Student: The target is MORN repeat-containing protein 5 from Delphacidae: MTEINENVTPLKTSTECVDRGLFKFQNGDCYLGCFTANNKRELYREGFGKYFCNRPNGESYCGLWKKDNLISAKSITYKNKHTYKGELSNMRMVGEGIYTIPSIGDLHIVFEDNKPTDEIDLIDVNGYCWKGQCENDGVILYPLNHFKIFRKDSIIKRHSETKIQADAD

The starting nanobody is: QVQLVESGGALVQPGGSLRLSCAASGFIYRFIELRWYRQAPGKEREWVAGMRLSRGRPSYEDSVKGRFTISRDDARNTVYLQMNSLKPEDTAVYYCNVLSRDDYWGQGTQVTVSS

Predicted starting complex, target first:
């Protein structure tokens, strides 16, 4: 739903204009950033901006907008404090991105239509890197160059499967 | 401290070639993706190419596919961008970036393609 309060007079130099503004919507949400107007004087988000709920634990969507769609997220912050940085298509995660779970770390994921592919890698909260291997009900994490000794990762597997399954939903 | 240093930018003729380097220092095992961006005067910074270091997989923006090649030298913690068949529209400051929760950027290196 996109509704922009006309608190800002657009500067019109052609059939479409680009300017910056702060917009408040009926549901209490806000947009601060770049916008433009079409030939019918309809306003839409265009350029860099941040859409956010002005409530505690509200979601925010910061990045590059095109015709009201966030196409490149500098940061999406979800209600559960997970974050996403990466590309979007039709507001769905696509391509290379980082999904961050504060208690686990940064998951480097290749997405197809909001769904993780087999390419999942983790930089954990201690800075160690793990290579992910997708299974039926989770992701198995194998250490990368932590030591030159290969180890079974049953403990890490148990923790990672639990956390990764929750995120995949 | 993670530091990224680009080098290799120069003035070249159209159709020429140039190899850019991005040397990373600091804790390199925290990097899974290294990317090249460019910014022409008056334009937004745009993604050019990337290398998923954990898997060695390159990716390219459509306008540079077949002309640019990204590669790496793990011993030197360096990623290269080989640019062939250069065009005037490739003129830009080229930046390397590590895909990370924190933004790590180099200072950039100027590439100018002019007859």
């Amino acid at each position: 739903m996109t509704e922009i309060n006309e608190n800002v007079t657009p500067l019109k130099t052609s059939t479409e204009c680009v300017d910056r503004g702060l917009f408040k919507f009926q549901n209490g949400d806000c947009y601060l950033g770049c916008f433009t107007a079409n030939n019918k004087r309809e306003l839409y988000r265009e350029g860099f901006g941040k859409y956010f709920c002005n409530r505690p634990n509200g979601e925010s969507y910061c990045g590059l907008w095109k015709k009201d769609n966030l196409i490149s997220a500098k940061s999406i912050t979800y209600k559960n404090k997970h974050t996403y940085k990466g590309e979007l298509s039709n507001m769905r995660m696509v391509g290379e991105g980082i999904y961050t779970i504060p208690s686990i770390g940064d998951l480097h994921i290749v997405f197809e239509d909001n769904k993780p592919t087999d390419e999942i890698d983790l930089i954990d909260v201690n800075g160690y890197c793990w290579k992910g291997q997708c299974e039926n009900d989770g992701v198995i994490l194998y250490p990368l160059n932590h030591f030159k000794i290969f180890r079974k990762d049953s403990i890490i597997k148990r923790h990672s499967e639990t956390k990764i399954q929750a995120d995949a939903d | 401290q993670v530091q990224l240093v680009e080098s290799g930018g120069a003035l070249v003729q159209p159709g020429g070639s140039l190899r850019l380097s991005c040397a990373a220092s600091g804790f390199i095992y925290r990097f899974i993706e290294l990317r090249w961006y460019r910014q022409a005067p008056g334009k937004e910074r745009e993604w050019v190419a990337g290398m998923r270091l954990s898997r060695g997989r390159p990716s390219y923006e459509d306008s540079v596919k077949g002309r640019f090649t990204i590669s790496r030298d793990d011993a030197r913690n360096t990623v290269y961008l080989q640019m062939n068949s250069l065009k005037p529209e490739d003129t830009a400051v080229y930046y390397c970036n590590v895909l990370s929760r924190d933004d790590y950027w180099g200072q950039g290196t100027q590439v100018t393609v002019s007859s």

Where do they meet?

Tutor: Mainly on target strands bearing acidic Glu96, Asp106 and Asp121, basic Lys85, and Ile98, His108 and Ile123, with Glu119 in a loop. Numbering is sequential along each chain, not an antibody scheme. All structures and outcomes here are computer predictions, not laboratory measurements. Each round alters the nanobody's parent sequence, the best so far.

Student: What does D103N do in CDR3?

Tutor: It ranks far worse. Asp103 forms a salt bridge with target Lys85, which neutral asparagine cannot do. No reliable pose emerges, suggesting that the charge matters.

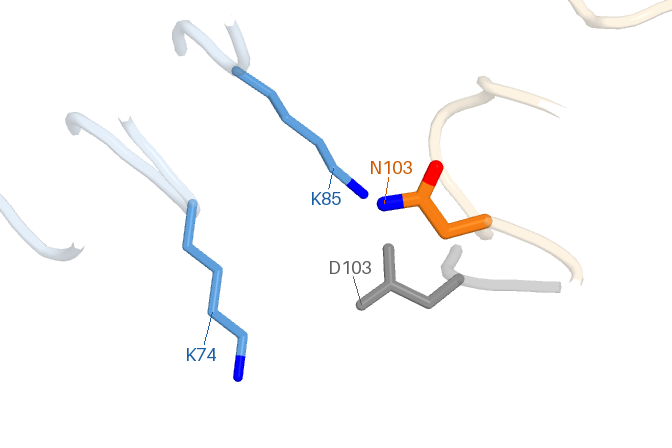
D103N near target Lys74 and Lys85, with the old side chain gray, the new one orange and target residues blue. Each close-up shows one of several predicted models, with close polar atoms joined by dashes; the description keeps to bonds found in a majority of the models.

Student: And R52V, in CDR2?

Tutor: Binding is predicted to be much weaker. Arg52 pairs with the target's Glu96, Glu119 and Asp121, rests against His108 and hydrogen-bonds to target backbone. Valine offers neither charge nor reach, and its placement is uncertain.

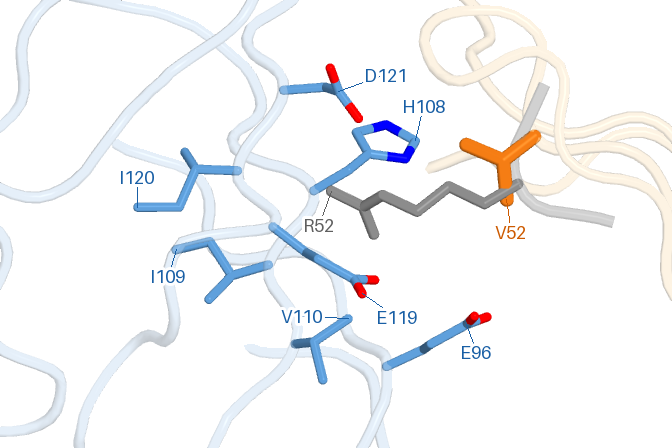
R52V among target Glu96, His108, Glu119 and Asp121.

Student: How about R52S?

Tutor: That also ranks far worse, without a dependable pose. Polarity alone seems insufficient: this acidic patch apparently favors a long, positive side chain.

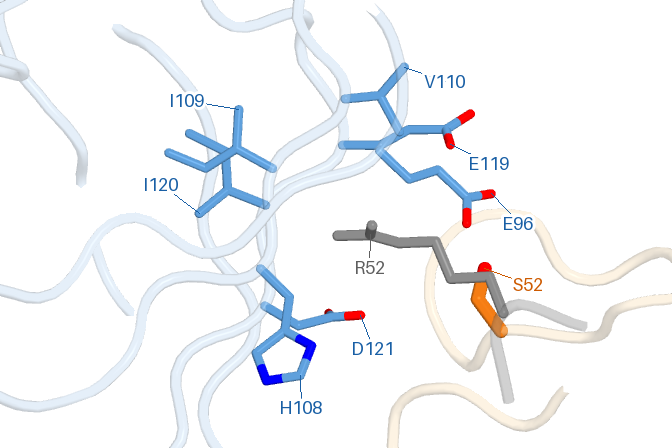
R52S with target Glu96, His108, Glu119 and Asp121.

Student: What follows from G56D, in the same loop?

Tutor: It is predicted to be beneficial and enters the parent sequence. Neither glycine nor aspartate touches the target consistently. The pose shifts, and binder Arg52 and Arg57 stop packing against target His108 and Glu119, respectively. The contacts don't explain the gain.

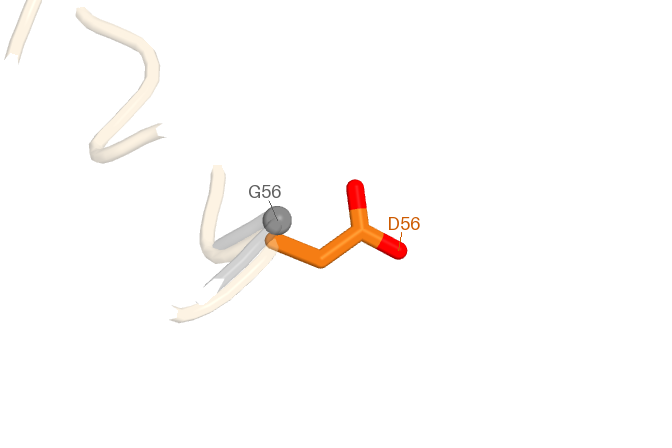
G56D, with no target residue close enough to draw.

Student: What about I28Y+Y29S+L99E, across CDR1 and CDR3?

Tutor: The combination ranks worse. Position 28 has no lasting contact either way, and position 29 goes from grazing target Cys129 to grazing Ile123 and Gly127. Glu99 trades leucine's packing on target Ile98 for a salt bridge with Lys85. Binder Arg35 gains a bridge to Glu96, while Arg52 loses its bridge to Glu119 and Arg57 its bridge to Glu96. No single change can be blamed.

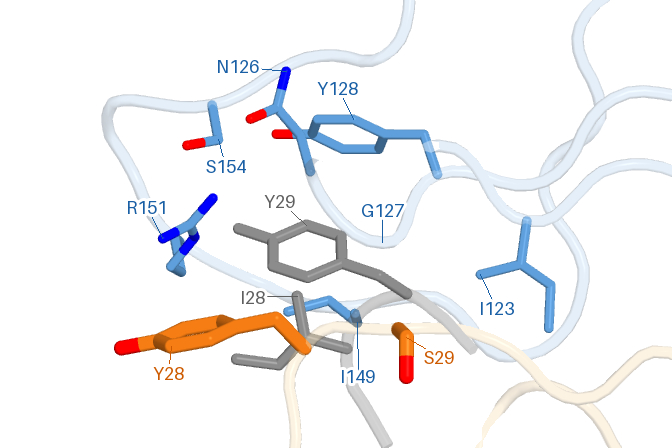
Y29S and I28Y near target Ile123, Gly127 and Ile149.

Student: How does R57H fare in CDR2?

Tutor: It is predicted to bind more weakly. Arg57 bridges to target Glu96 and Glu119, whereas the shorter, mostly neutral histidine only brushes Glu119. Small gains elsewhere in the shifted pose apparently don't compensate.

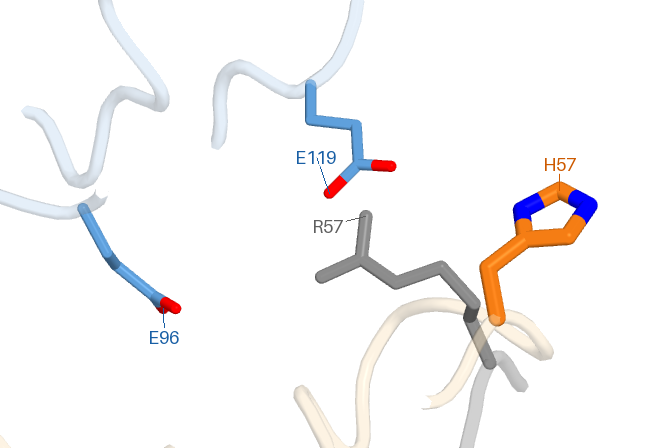
R57H beside target Glu96 and Glu119.

Student: And L99F, in CDR3?

Tutor: This is predicted to bind more tightly, so the parent sequence now carries G56D+L99F. Leucine lies against target Ile98, while phenylalanine also covers Gly97 and Lys85. A broad ring plausibly suits the space over glycine and lysine's hydrocarbon stem. As the pose adjusts, binder Arg35 pairs with Glu96 and Arg101 packs against Asp106.

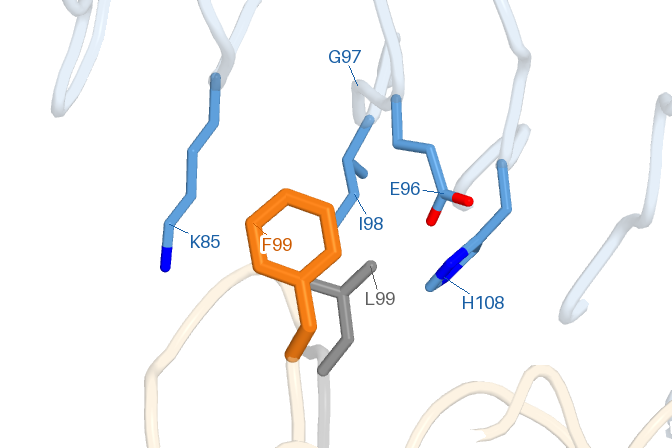
L99F with target Lys85, Gly97 and Ile98.

Student: What happens with F31L+E33S+R101P, in CDR1 and CDR3?

Tutor: It ranks far worse. Phe31's packing on target Leu144 gives way to leucine's faint contact with Ile123. Ser33 replaces an unfavorable charge near target Glu96 with a hydrogen bond. Pro101 rests on Ile98 but gives up the salt bridge to Asp106, which binder Arg30 takes over in a shifted pose. Losing Arg101 may be costly, but the changes are confounded.

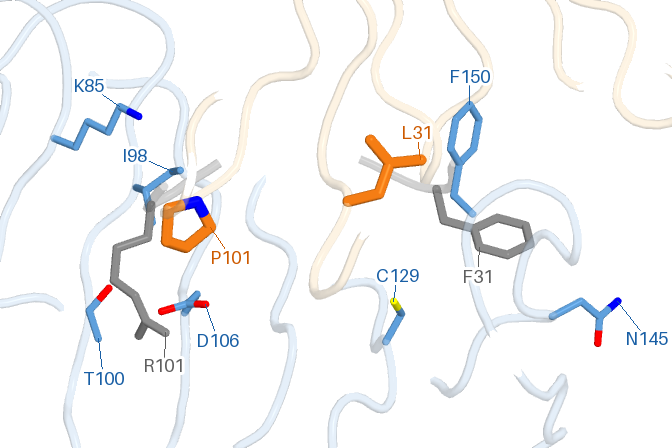
R101P and F31L with target Ile98, Asp106 and Phe150.

Student: What about R101Y alone?

Tutor: It is predicted to be strongly deleterious, and no trustworthy pose appears. Tyrosine has bulk but cannot replace arginine's ionic pairing with target Asp106, the likely problem.

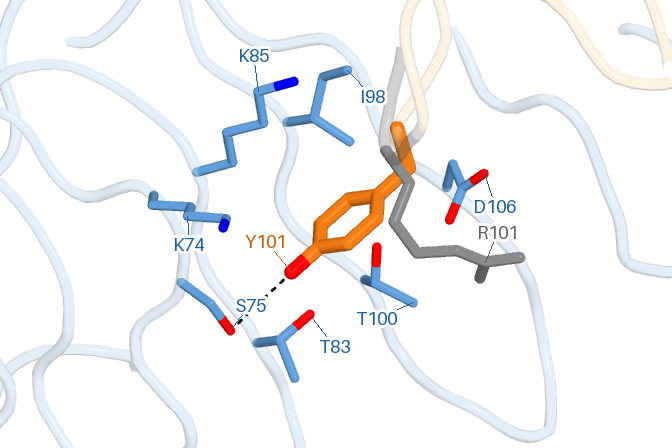
R101Y near target Lys85, Ile98 and Asp106.

Student: And S100V, next door?

Tutor: It ranks much worse, with no convincing pose. Ser100 hydrogen-bonds to target Lys85 through its backbone, which valine could also do, so that contact doesn't explain the result. The hydroxyl may matter.

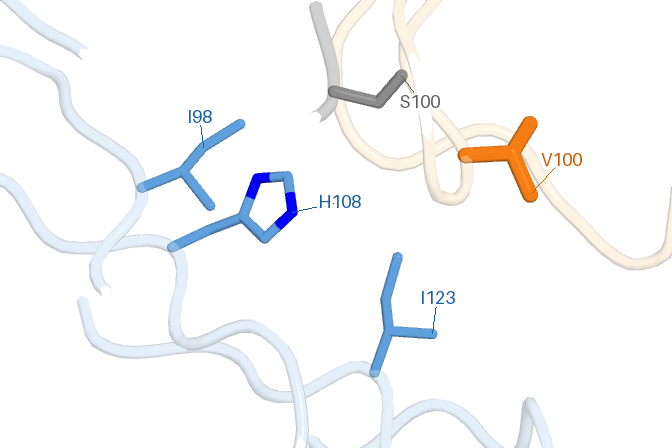
S100V near target Ile98, His108 and Ile123.

Student: What does R101N do?

Tutor: It is predicted to bind worse. Asparagine merely skims target Asp106 and its surroundings. Binder Arg30 again picks up Asp106 as the pose moves, but Arg52 and Arg55 lose hydrogen bonds to target backbone. Position 101 seems to need its positive charge.

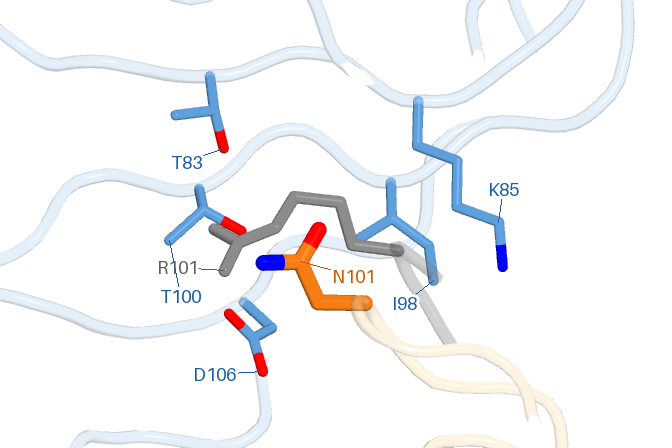
R101N with target Thr83, Lys85, Ile98 and Asp106.

Student: Back in CDR2, what about R57N?

Tutor: This ranks worse. The bridges to target Glu96 and Glu119 dwindle to a light touch on Glu119. Binder Arg35 also loses its bridge to Glu96, and Arg52 its hydrogen bond to His108. As with histidine, charge and reach are probably what is missing.

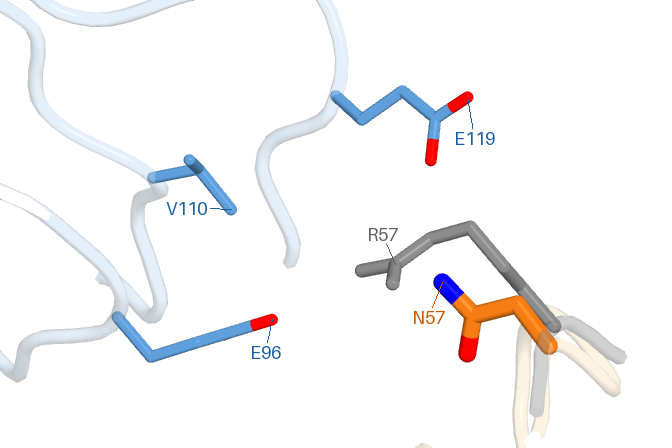
R57N near target Glu96, Val110 and Glu119.

Student: How does F31T+R55N+S100R do, spanning all three CDRs?

Tutor: Predicted binding is far weaker, and the pose is unresolved. In the parent sequence, Phe31 lies on target Leu144 and Ser100 bonds to Lys85. Arg55 pairs with target Asp121, packs against Glu119 and Lys131, and hydrogen-bonds to the backbone of Ile120 and Gly132. Losing that network could hurt, though its share cannot be isolated.

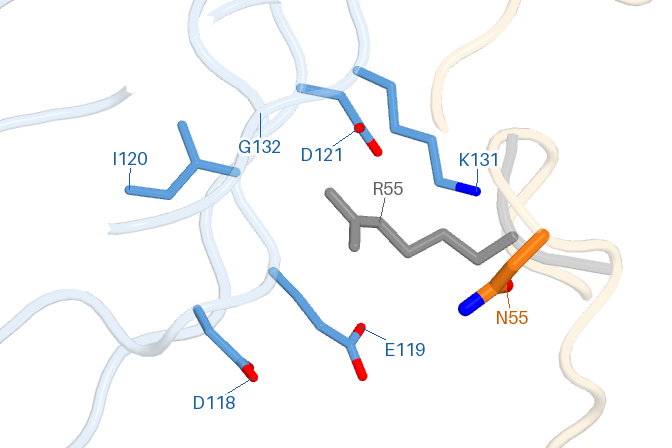
R55N with target Glu119, Asp121 and Lys131.

Student: And R30P+F31L+S100T, in CDR1 and CDR3?

Tutor: It ranks better, and all three join the parent sequence. Arg30 sits near the like-charged target Lys148, whereas proline nestles against Cys129 and His146. Leu31 gives up target Leu144 and just grazes Phe150. Thr100 keeps the backbone bond to Lys85, and binder Arg101 adds its own as the pose shifts. Relieved repulsion may help, and threonine retains the hydroxyl that valine lacks, but the credit belongs to the set.

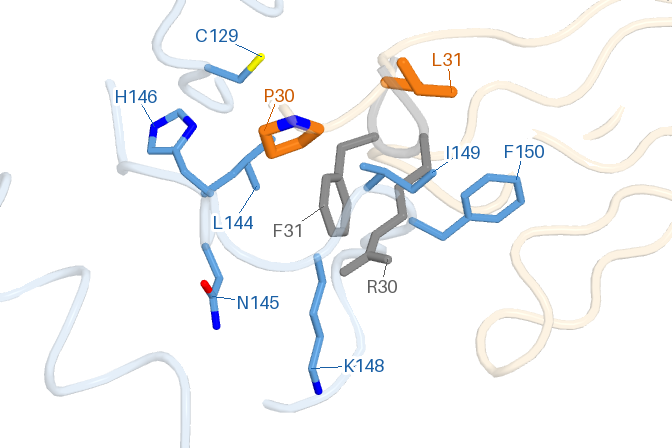
R30P and F31L with target Cys129, His146, Lys148 and Phe150.

Student: What about F27W+Y29H+F99I, in those same loops?

Tutor: It is predicted to bind far worse, with no reliable placement. In the parent sequence, Phe27 brushes target Ile149, Tyr29 lies on Gly127, and Phe99 covers Lys85, Gly97 and Ile98. Removing the ring at 99 may contribute, but either CDR1 change could too.

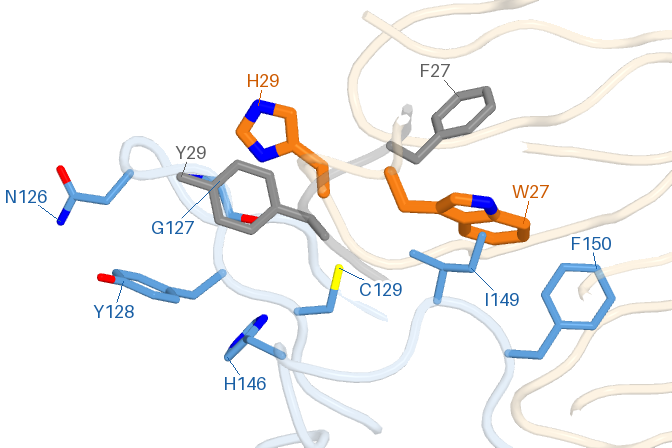
Y29H and F27W near target Gly127, Cys129 and Ile149.

Student: Which design ranks best overall?

Tutor: The one carrying R30P+F31L+G56D+L99F+S100T: QVQLVESGGALVQPGGSLRLSCAASGFIYPLIELRWYRQAPGKEREWVAGMRLSRDRPSYEDSVKGRFTISRDDARNTVYLQMNSLKPEDTAVYYCNVFTRDDYWGQGTQVTVSS

It ranks far better than the start, with moderate confidence in its predicted interface.

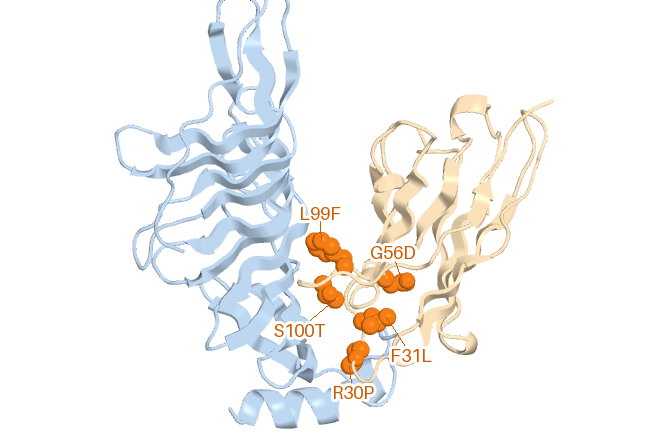
The final complex, with the target pale blue, the binder pale orange and side chains that differ from the start as orange spheres.

Student: So what does this target want from a binder?

Tutor: The predictions favor complementary charges: binder Arg52 at target Glu119 and Asp121, Arg101 at Asp106, and Asp103 at Lys85. Arginine is also preferred at binder position 57, although in the best design it only packs against Glu119. Binder Arg55 reaches Asp121, but is never changed alone.

They also favor nonpolar cover, with binder Phe99 over target Lys85, Gly97 and Ile98, and Ile32 against His108 and Ile123. Binder position 100 appears to suit a small hydroxyl side chain. Asp56 helps for unclear reasons, while Pro30 and Leu31 are supported only together with Thr100.

Avoid neutral replacements at binder positions 52, 57, 101 and 103, and valine at 100. Judge the whole interface, since a variant can gain a salt bridge or hydrogen bond and still rank worse.